Client: The target is an archaeal polymerase nucleotidyl transferase domain-containing protein: MSLDYFKEEWERRINMLKNARQYLKVIKRVCVNEISAECKVILFGSVARGNYRLDSDVDVLVIVPNIKDEWDRSKISVKLHKAINAWDPFEIHVITPEEYKNWYSKFIDIWEEIT

The starting minibinder is: DELKKLLKELIKLKKKVKNGEITKEEALKELKKILKNFNDEDDEEGFVGVEKYWKKVKKQIKKEGKKEDADEEILEILYGIQNVLFSIKIILVQ

A model of the two together, with the target as the first chain:
Amino acid sequence: MSLDYFKEEWERRINMLKNARQYLKVIKRVCVNEISAECKVILFGSVARGNYRLDSDVDVLVIVPNIKDEWDRSKISVKLHKAINAWDPFEIHVITPEEYKNWYSKFIDIWEEIT
Amino acid sequence: DELKKLLKELIKLKKKVKNGEITKEEALKELKKILKNFNDEDDEEGFVGVEKYWKKVKKQIKKEGKKEDADEEILEILYGIQNVLFSIKIILVQ
């Protein structure tokens, strides 16, 4: 594996971390237009805190009403990753408003809603 | 195929945990049992072994996603496993 390959992957990853919010606006637009008008997108974790490292993920909640089952949840995950043409470094959690209220909101310290 | 069977077992466990049908200790024990064939460090205390497997799934997603002809069904299964594992963790650590 060449040094040029590692440099390209490093630069790609850094660019996505620096510009995370631009990618998340695309996720918001696609989710609202193609999944649910009530879709909310929340950035959390080290990128939201401003202390991310080069090996950090972009931690994202995508809150969607009416998720039918786990298969539906995973299909939405794949759809949103395809919409931004990126897998790493994005970690997208597709959840319901009930799951956010009951479990996820208690787990998250610093966050930013993407509008 | 083997990953799909794993996902189905994890979904069953998530339902039990969500409904309060088993204790926290029983759920962790069952989770480790389900993952035994997929995790080299089955005897780790608490969620350490589960966290290591979760990171392994994350690497598999990255590898598959980089392919020009990435298999969408494999990605859906891998995200399903990742989603269910994370859900079980957050329910149990409350």
């Amino acid at each position: 594996m060449s040094l040029d390959y590692f440099k390209e992957e490093w630069e790609r990853r850094i660019n996505m971390l620096k510009n995370a919010r631009q990618y998340l606006k695309v996720i918001k637009r696609v989710c609202v237009n193609e999944i649910s008008a009530e879709c909310k997108v929340i950035l959390f974790g080290s990128v939201a805190r401003g202390n991310y490292r080069l090996d950090s993920d972009v931690d994202v909640l995508v809150i969607v009403p009416n998720i039918k089952d786990e298969w539906d949840r995973s299909k939405i995950s794949v759809k949103l990753h395809k919409a931004i043409n990126a897998w790493d470094p994005f970690e997208i959690h597709v959840i319901t408003p009930e799951e956010y209220k009951n479990w996820y909101s208690k787990f998250i310290d610093i966050w930013e809603e993407i509008t | 195929d083997e990953l799909k069977k794993l996902l189905k077992e994890l979904i069953k466990l998530k339902k039990k945990v969500k409904n309060g049908e088993i204790t926290k200790e029983e759920a962790l024990k069952e989770l480790k049992k389900i993952l035994k064939n997929f995790n080299d460090e089955d005897d780790e205390e608490g969620f350490v072994g589960v966290e290591k497997y979760w990171k392994k799934v994350k690497k598999q997603i990255k590898k598959e996603g980089k392919k020009e002809d990435a298999d969408e069904e494999i990605l859906e299964i891998l995200y399903g496993i990742q989603n269910v594992l994370f859900s079980i963790k957050i329910i149990l650590v409350q």

Consultant: All structures and binding effects here are computed predictions, not measurements.

Client: I'm tempted to drop Lys4→Glu + Tyr79→Trp from the panel. Would I miss a better binder?

Consultant: No, drop it; predicted binding declines. In binder helix 1, position 4 still touches target Trp71. In helix 4, Trp79 reaches target Glu91 but loses tyrosine's contact with Ser77 and hydrogen bond to His81. That may matter, though neither substitution is isolated.

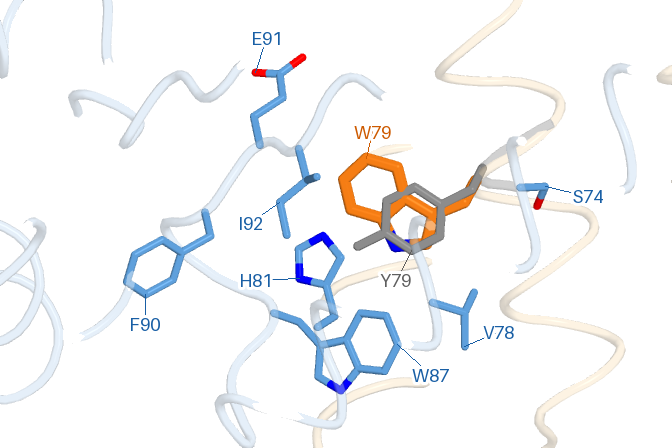
Tyr79→Trp near target His81 and Trp87, with old side chain gray, new orange and target residues blue. Dashes in these pictures mark polar contacts in a single prediction; the description keeps to bonds found in a majority of the models.

Client: Judge Leu7→Gly + Lys62→Asn + Glu72→Arg: does binding drop?

Consultant: Yes, it drops sharply in the prediction. Glycine removes helix 1's leucine contact with target Trp71. Asn62, in helix 3, trades a salt bridge to target Asp88 for a hydrogen bond to its backbone. Arg72, in helix 4, loses target Val78 and the bridge to Lys82, which arginine would repel.

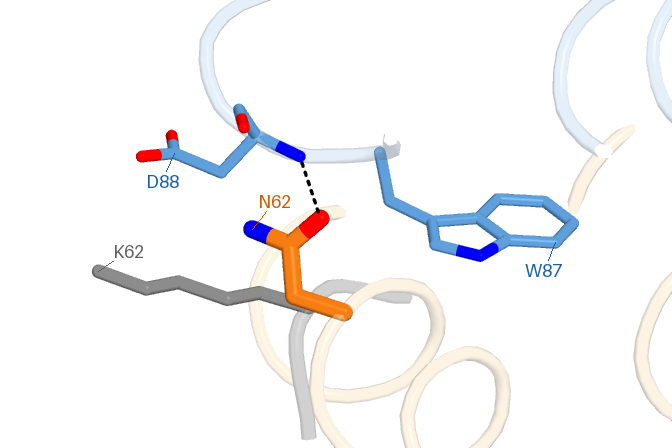
Lys62→Asn beside target Trp87 and Asp88.

Client: Does Trp54→Asn + Asn83→Met disrupt association?

Consultant: No, predicted association is promoted, and this becomes the parent sequence. Asn54, in helix 3, gives up target Glu91. In helix 4, Asn83 touched only target Arg73, while methionine also reaches His93 and Val94. Its longer, nonpolar side chain plausibly fills that space better.

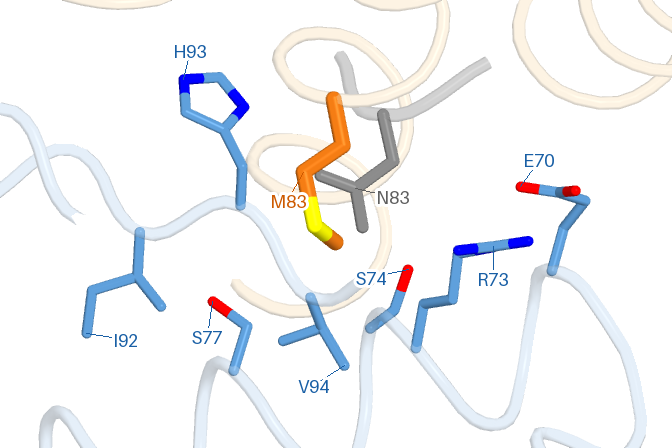
Asn83→Met among target Arg73, His93 and Val94.

Client: Is Glu76→Tyr + Tyr79→Thr + Phe86→Met, all in helix 4, likely to gain or lose affinity?

Consultant: Likely neither; predicted affinity holds, and the parent stays. Tyr76 gains target Trp71 but forfeits the salt bridge to Lys75. Small Thr79 loses target His81 and Trp87, and Met86 loses Tyr104 and Phe107. New contacts elsewhere may compensate.

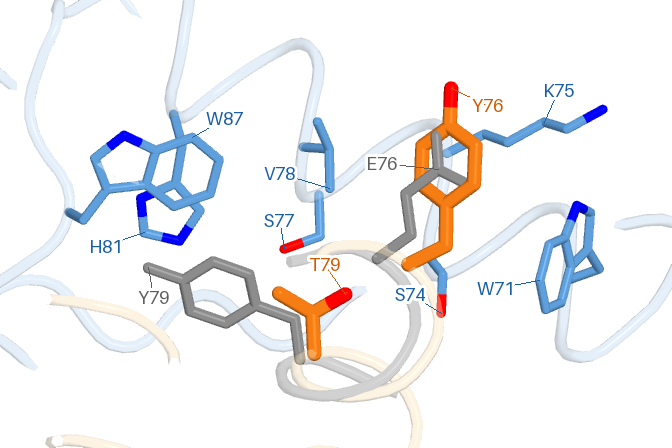
Glu76→Tyr and Tyr79→Thr near target Trp71, Lys75 and His81.

Client: Does Lys66→Phe + Phe86→Tyr give better affinity than the parent sequence?

Consultant: No, about equal predicted affinity, so neither is kept. In helix 3, Phe66 rests against target Glu9 and Arg12, where lysine made only glancing contact. Tyr86 retains target Phe44, His93 and Tyr104 but loses Phe107.

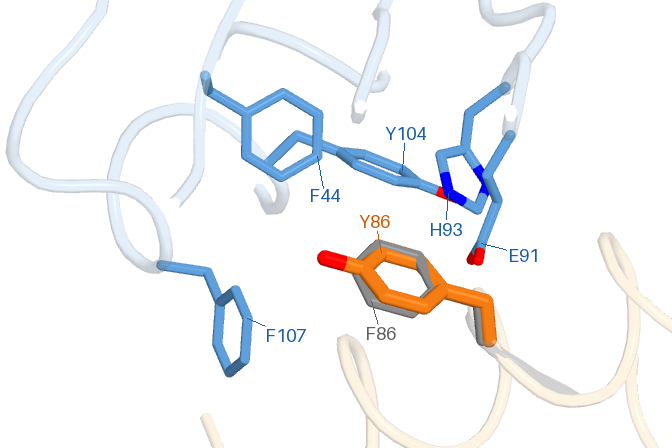
Phe86→Tyr near target Phe44, His93, Tyr104 and Phe107.

Client: Is Glu76→Ile + Tyr79→Gln + Gln94→Tyr harmful or helpful?

Consultant: Neither, by prediction; the parent stays. Ile76 cannot form the bridge to target Lys75, while Gln79's amide hydrogen-bonds to target Ser77 and His81. At the binder's tail, Tyr94 exchanges target Trp103 for Phe107. Gains and losses may cancel.

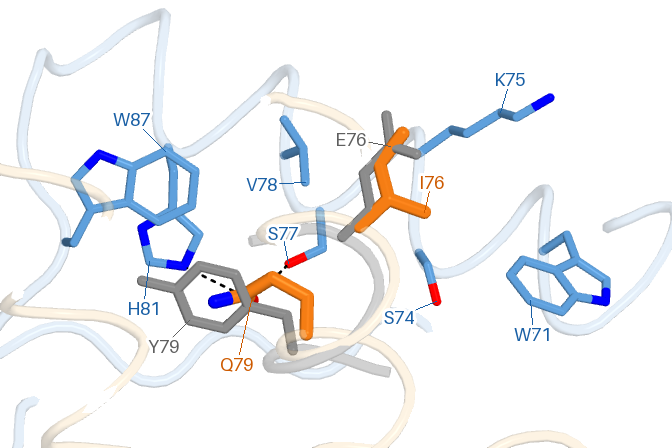
Tyr79→Gln and Glu76→Ile near target Lys75, Ser77 and His81.

Client: Would dropping Lys8→Leu + Glu72→Asp + Tyr79→Phe mean missing a better binder?

Consultant: No, it is predicted to bind about the same, so leave it out. Leu8, in helix 1, only grazes target Trp71, which lysine lay against. Asp72 preserves the bridge to target Lys82, and Phe79 keeps His81 and Trp87, suggesting tyrosine's hydroxyl is dispensable in this parent.

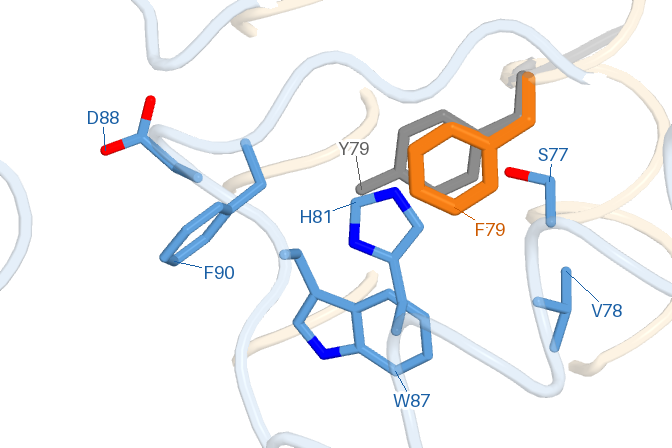
Tyr79→Phe beside target Val78, His81 and Trp87.

Client: Judge Lys18→Trp + Gly80→Thr: does binding drop?

Consultant: Yes, predicted binding drops. Trp18, in helix 1, keeps target Trp103 but sacrifices the salt bridge to Glu99. Thr80, in helix 4, hydrogen-bonds to target Ser74, which glycine merely brushed. Binder Lys4 and Lys8 leave target Trp71, so the added bulk may shift helix 1.

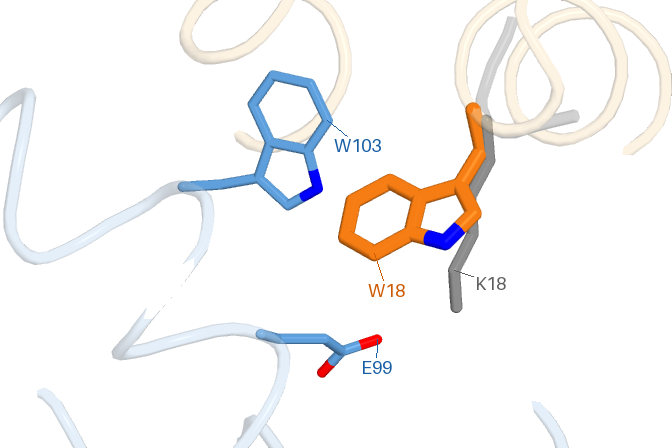
Lys18→Trp beside target Glu99 and Trp103.

Client: Does Leu7→Phe + Tyr79→Gln + Ile90→Val disrupt association?

Consultant: No, modelled association improves, and all three enter the parent sequence. Phe7's broad ring adds target Glu70 to leucine's Trp71 contact. Gln79 hydrogen-bonds to target Ser77 and His81 while retaining Trp87. Val90, in helix 4, keeps isoleucine's three aromatic partners. Gln79 also appeared in a neutral mutant, so it cannot simply take the credit.

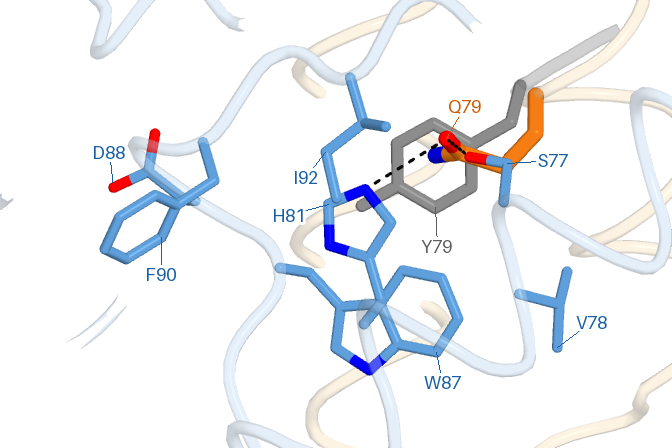
Tyr79→Gln near target Ser77, His81 and Trp87.

Client: Assess Glu44→Pro + Ser87→Ala: will affinity rise or fall?

Consultant: Likely neither; computed affinity holds, and the parent stands. Binder position 44 lies in a loop, with no lasting target contact either way. In helix 4, serine and alanine both just skim target Tyr104.

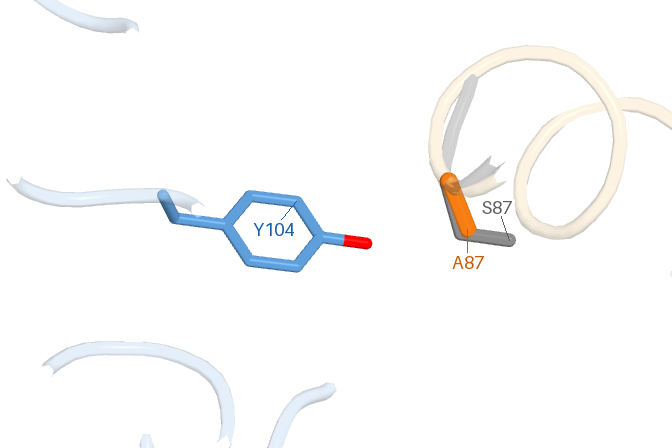
Ser87→Ala beside target Tyr104.

Client: Does Glu76→Lys + Gln79→Phe + Met83→Asn beat the parent sequence?

Consultant: No, its predicted affinity is poorer. Lys76 replaces the bridge to target Lys75 with a like charge. Phe79 cannot make glutamine's hydrogen bonds. Asn83 hydrogen-bonds to target His93 but loses Arg73, Ser77 and Val94. That fits methionine being valuable, without proving it.

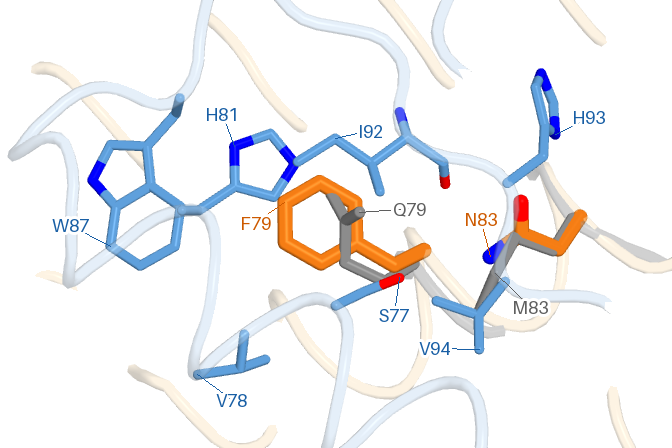
Gln79→Phe and Met83→Asn near target Ser77, His81, His93 and Val94.

Client: Is Glu44→Pro + Lys66→Glu harmful or helpful?

Consultant: Apparently neither, in the prediction, so the parent stays. Pro44 again sits off the interface. Glu66 turns a salt bridge with target Glu9 into a like-charge pairing, which suggests that bridge contributes little.

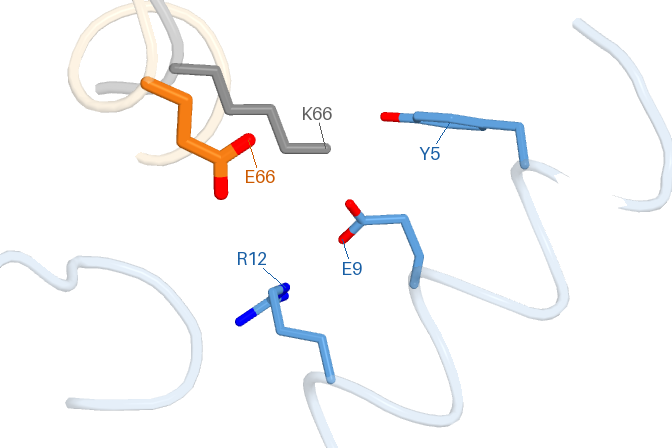
Lys66→Glu near target Tyr5, Glu9 and Arg12.

Client: I'm tempted to drop Lys62→Arg + Glu76→Leu. Would I miss anything?

Consultant: No, expected binding is about the same; keep the parent. Arg62 touches target Asp88 but loses the bridges to it and Glu9. Leu76 loses the bridge to target Lys75 while still lying against Lys75 and Val78. These charge pairs seem expendable.

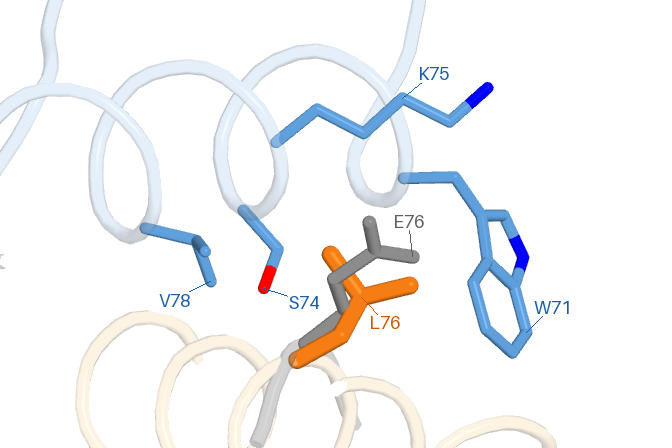
Glu76→Leu near target Ser74, Lys75 and Val78.

Client: Judge Phe7→Ile + Lys62→Leu + Glu76→Asp: does binding drop?

Consultant: Yes, modelled binding falls. Ile7 keeps target Trp71 but loses Glu70. Leu62 forfeits both salt bridges. Shorter Asp76 retains the bridge to target Lys75 but no longer nestles against it or Val78. Since losing those bridges was just tolerated, reduced packing is the likelier cause.

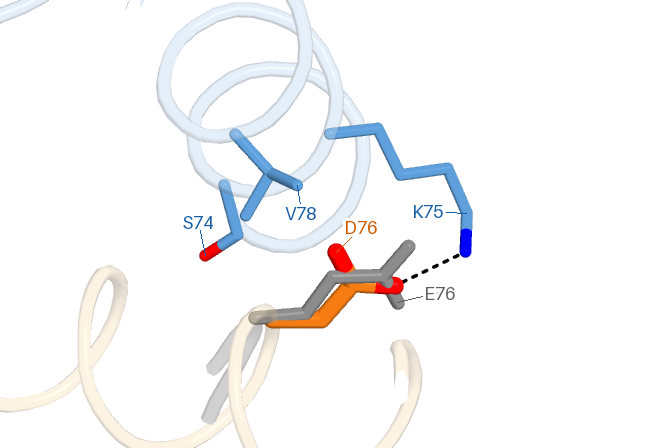
Glu76→Asp near target Ser74, Lys75 and Val78.

Client: Does Val84→Gln + Val93→Ser disrupt association?

Consultant: No, predicted association is unaffected, and the parent remains. Both sit in helix 4. Gln84 swaps valine's nonpolar contact with target Glu70 for a hydrogen bond, and Ser93 still touches target Phe107. Both sites seem to accept polar residues.

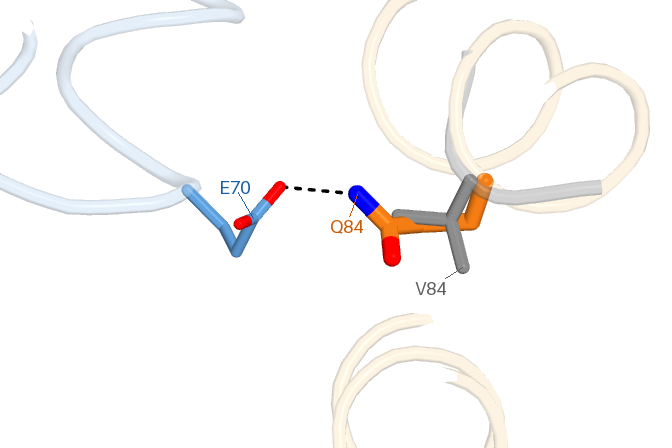
Val84→Gln beside target Glu70.

Client: Is Phe7→Leu + Ile11→Gln + Gly80→Ser likely to gain or lose affinity?

Consultant: It is predicted to lose affinity. Leu7 lets go of target Glu70 and Trp71, while Gln11, also in helix 1, keeps Glu70. Ser80 hydrogen-bonds to target Ser74, as glycine's backbone did, but binder Glu76 loses its own bond there. The missing ring or crowding at position 80 could be responsible.

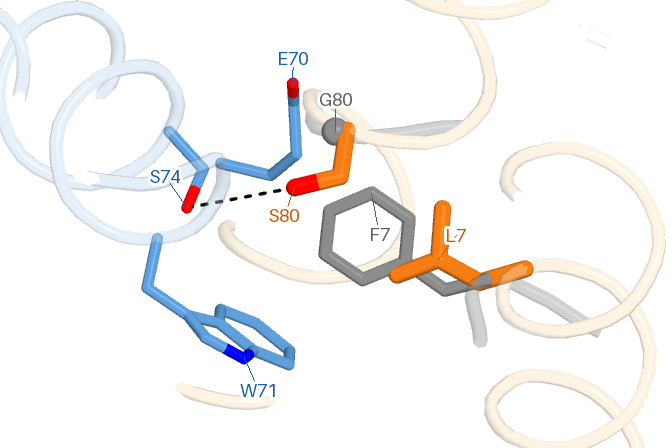
Phe7→Leu and Gly80→Ser near target Glu70, Trp71 and Ser74.

Client: Which design comes out best?

Consultant: The one carrying Leu7→Phe + Trp54→Asn + Tyr79→Gln + Asn83→Met + Ile90→Val, predicted to bind far better than the start: DELKKLFKELIKLKKKVKNGEITKEEALKELKKILKNFNDEDDEEGFVGVEKYNKKVKKQIKKEGKKEDADEEILEILQGIQMVLFSIKVILVQ

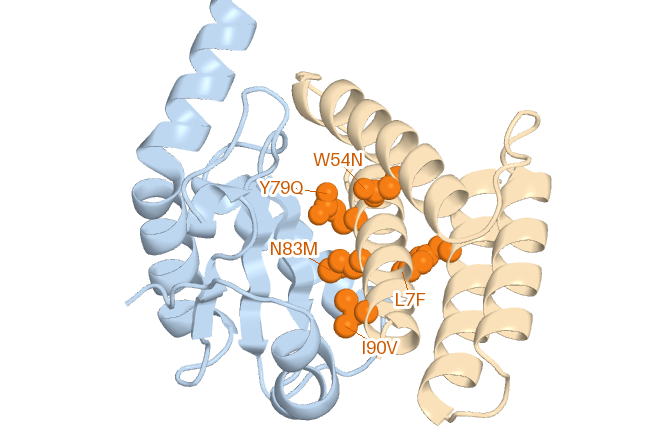
The final complex, target pale blue and binder pale orange, with changed side chains as orange spheres.

Client: What does this target want from a binder?

Consultant: The predictions favor close packing from binder helices 1 and 4, though every mutant combines substitutions, so individual preferences are inferred. They favor an aromatic ring at binder position 7 against target Glu70 and Trp71, and methionine at 83 reaching His93 and Val94. Glutamine at 79 suits target Ser77 and His81, although other residues are tolerated. Nonpolar residues at 86 and 90 cover the target's aromatic patch around Tyr104 and Phe107.

Keep binder position 72 acidic for target Lys82, lysine at 18 for Glu99, and glycine at 80 beside Ser74. Charge at binder 62 and 66 seems less important, and 76 accepts larger nonpolar residues. Avoid shrinking position 7, enlarging 80, putting tryptophan at 79, or placing positive charges at 72 and 76: each occurs only in mutants predicted to bind worse.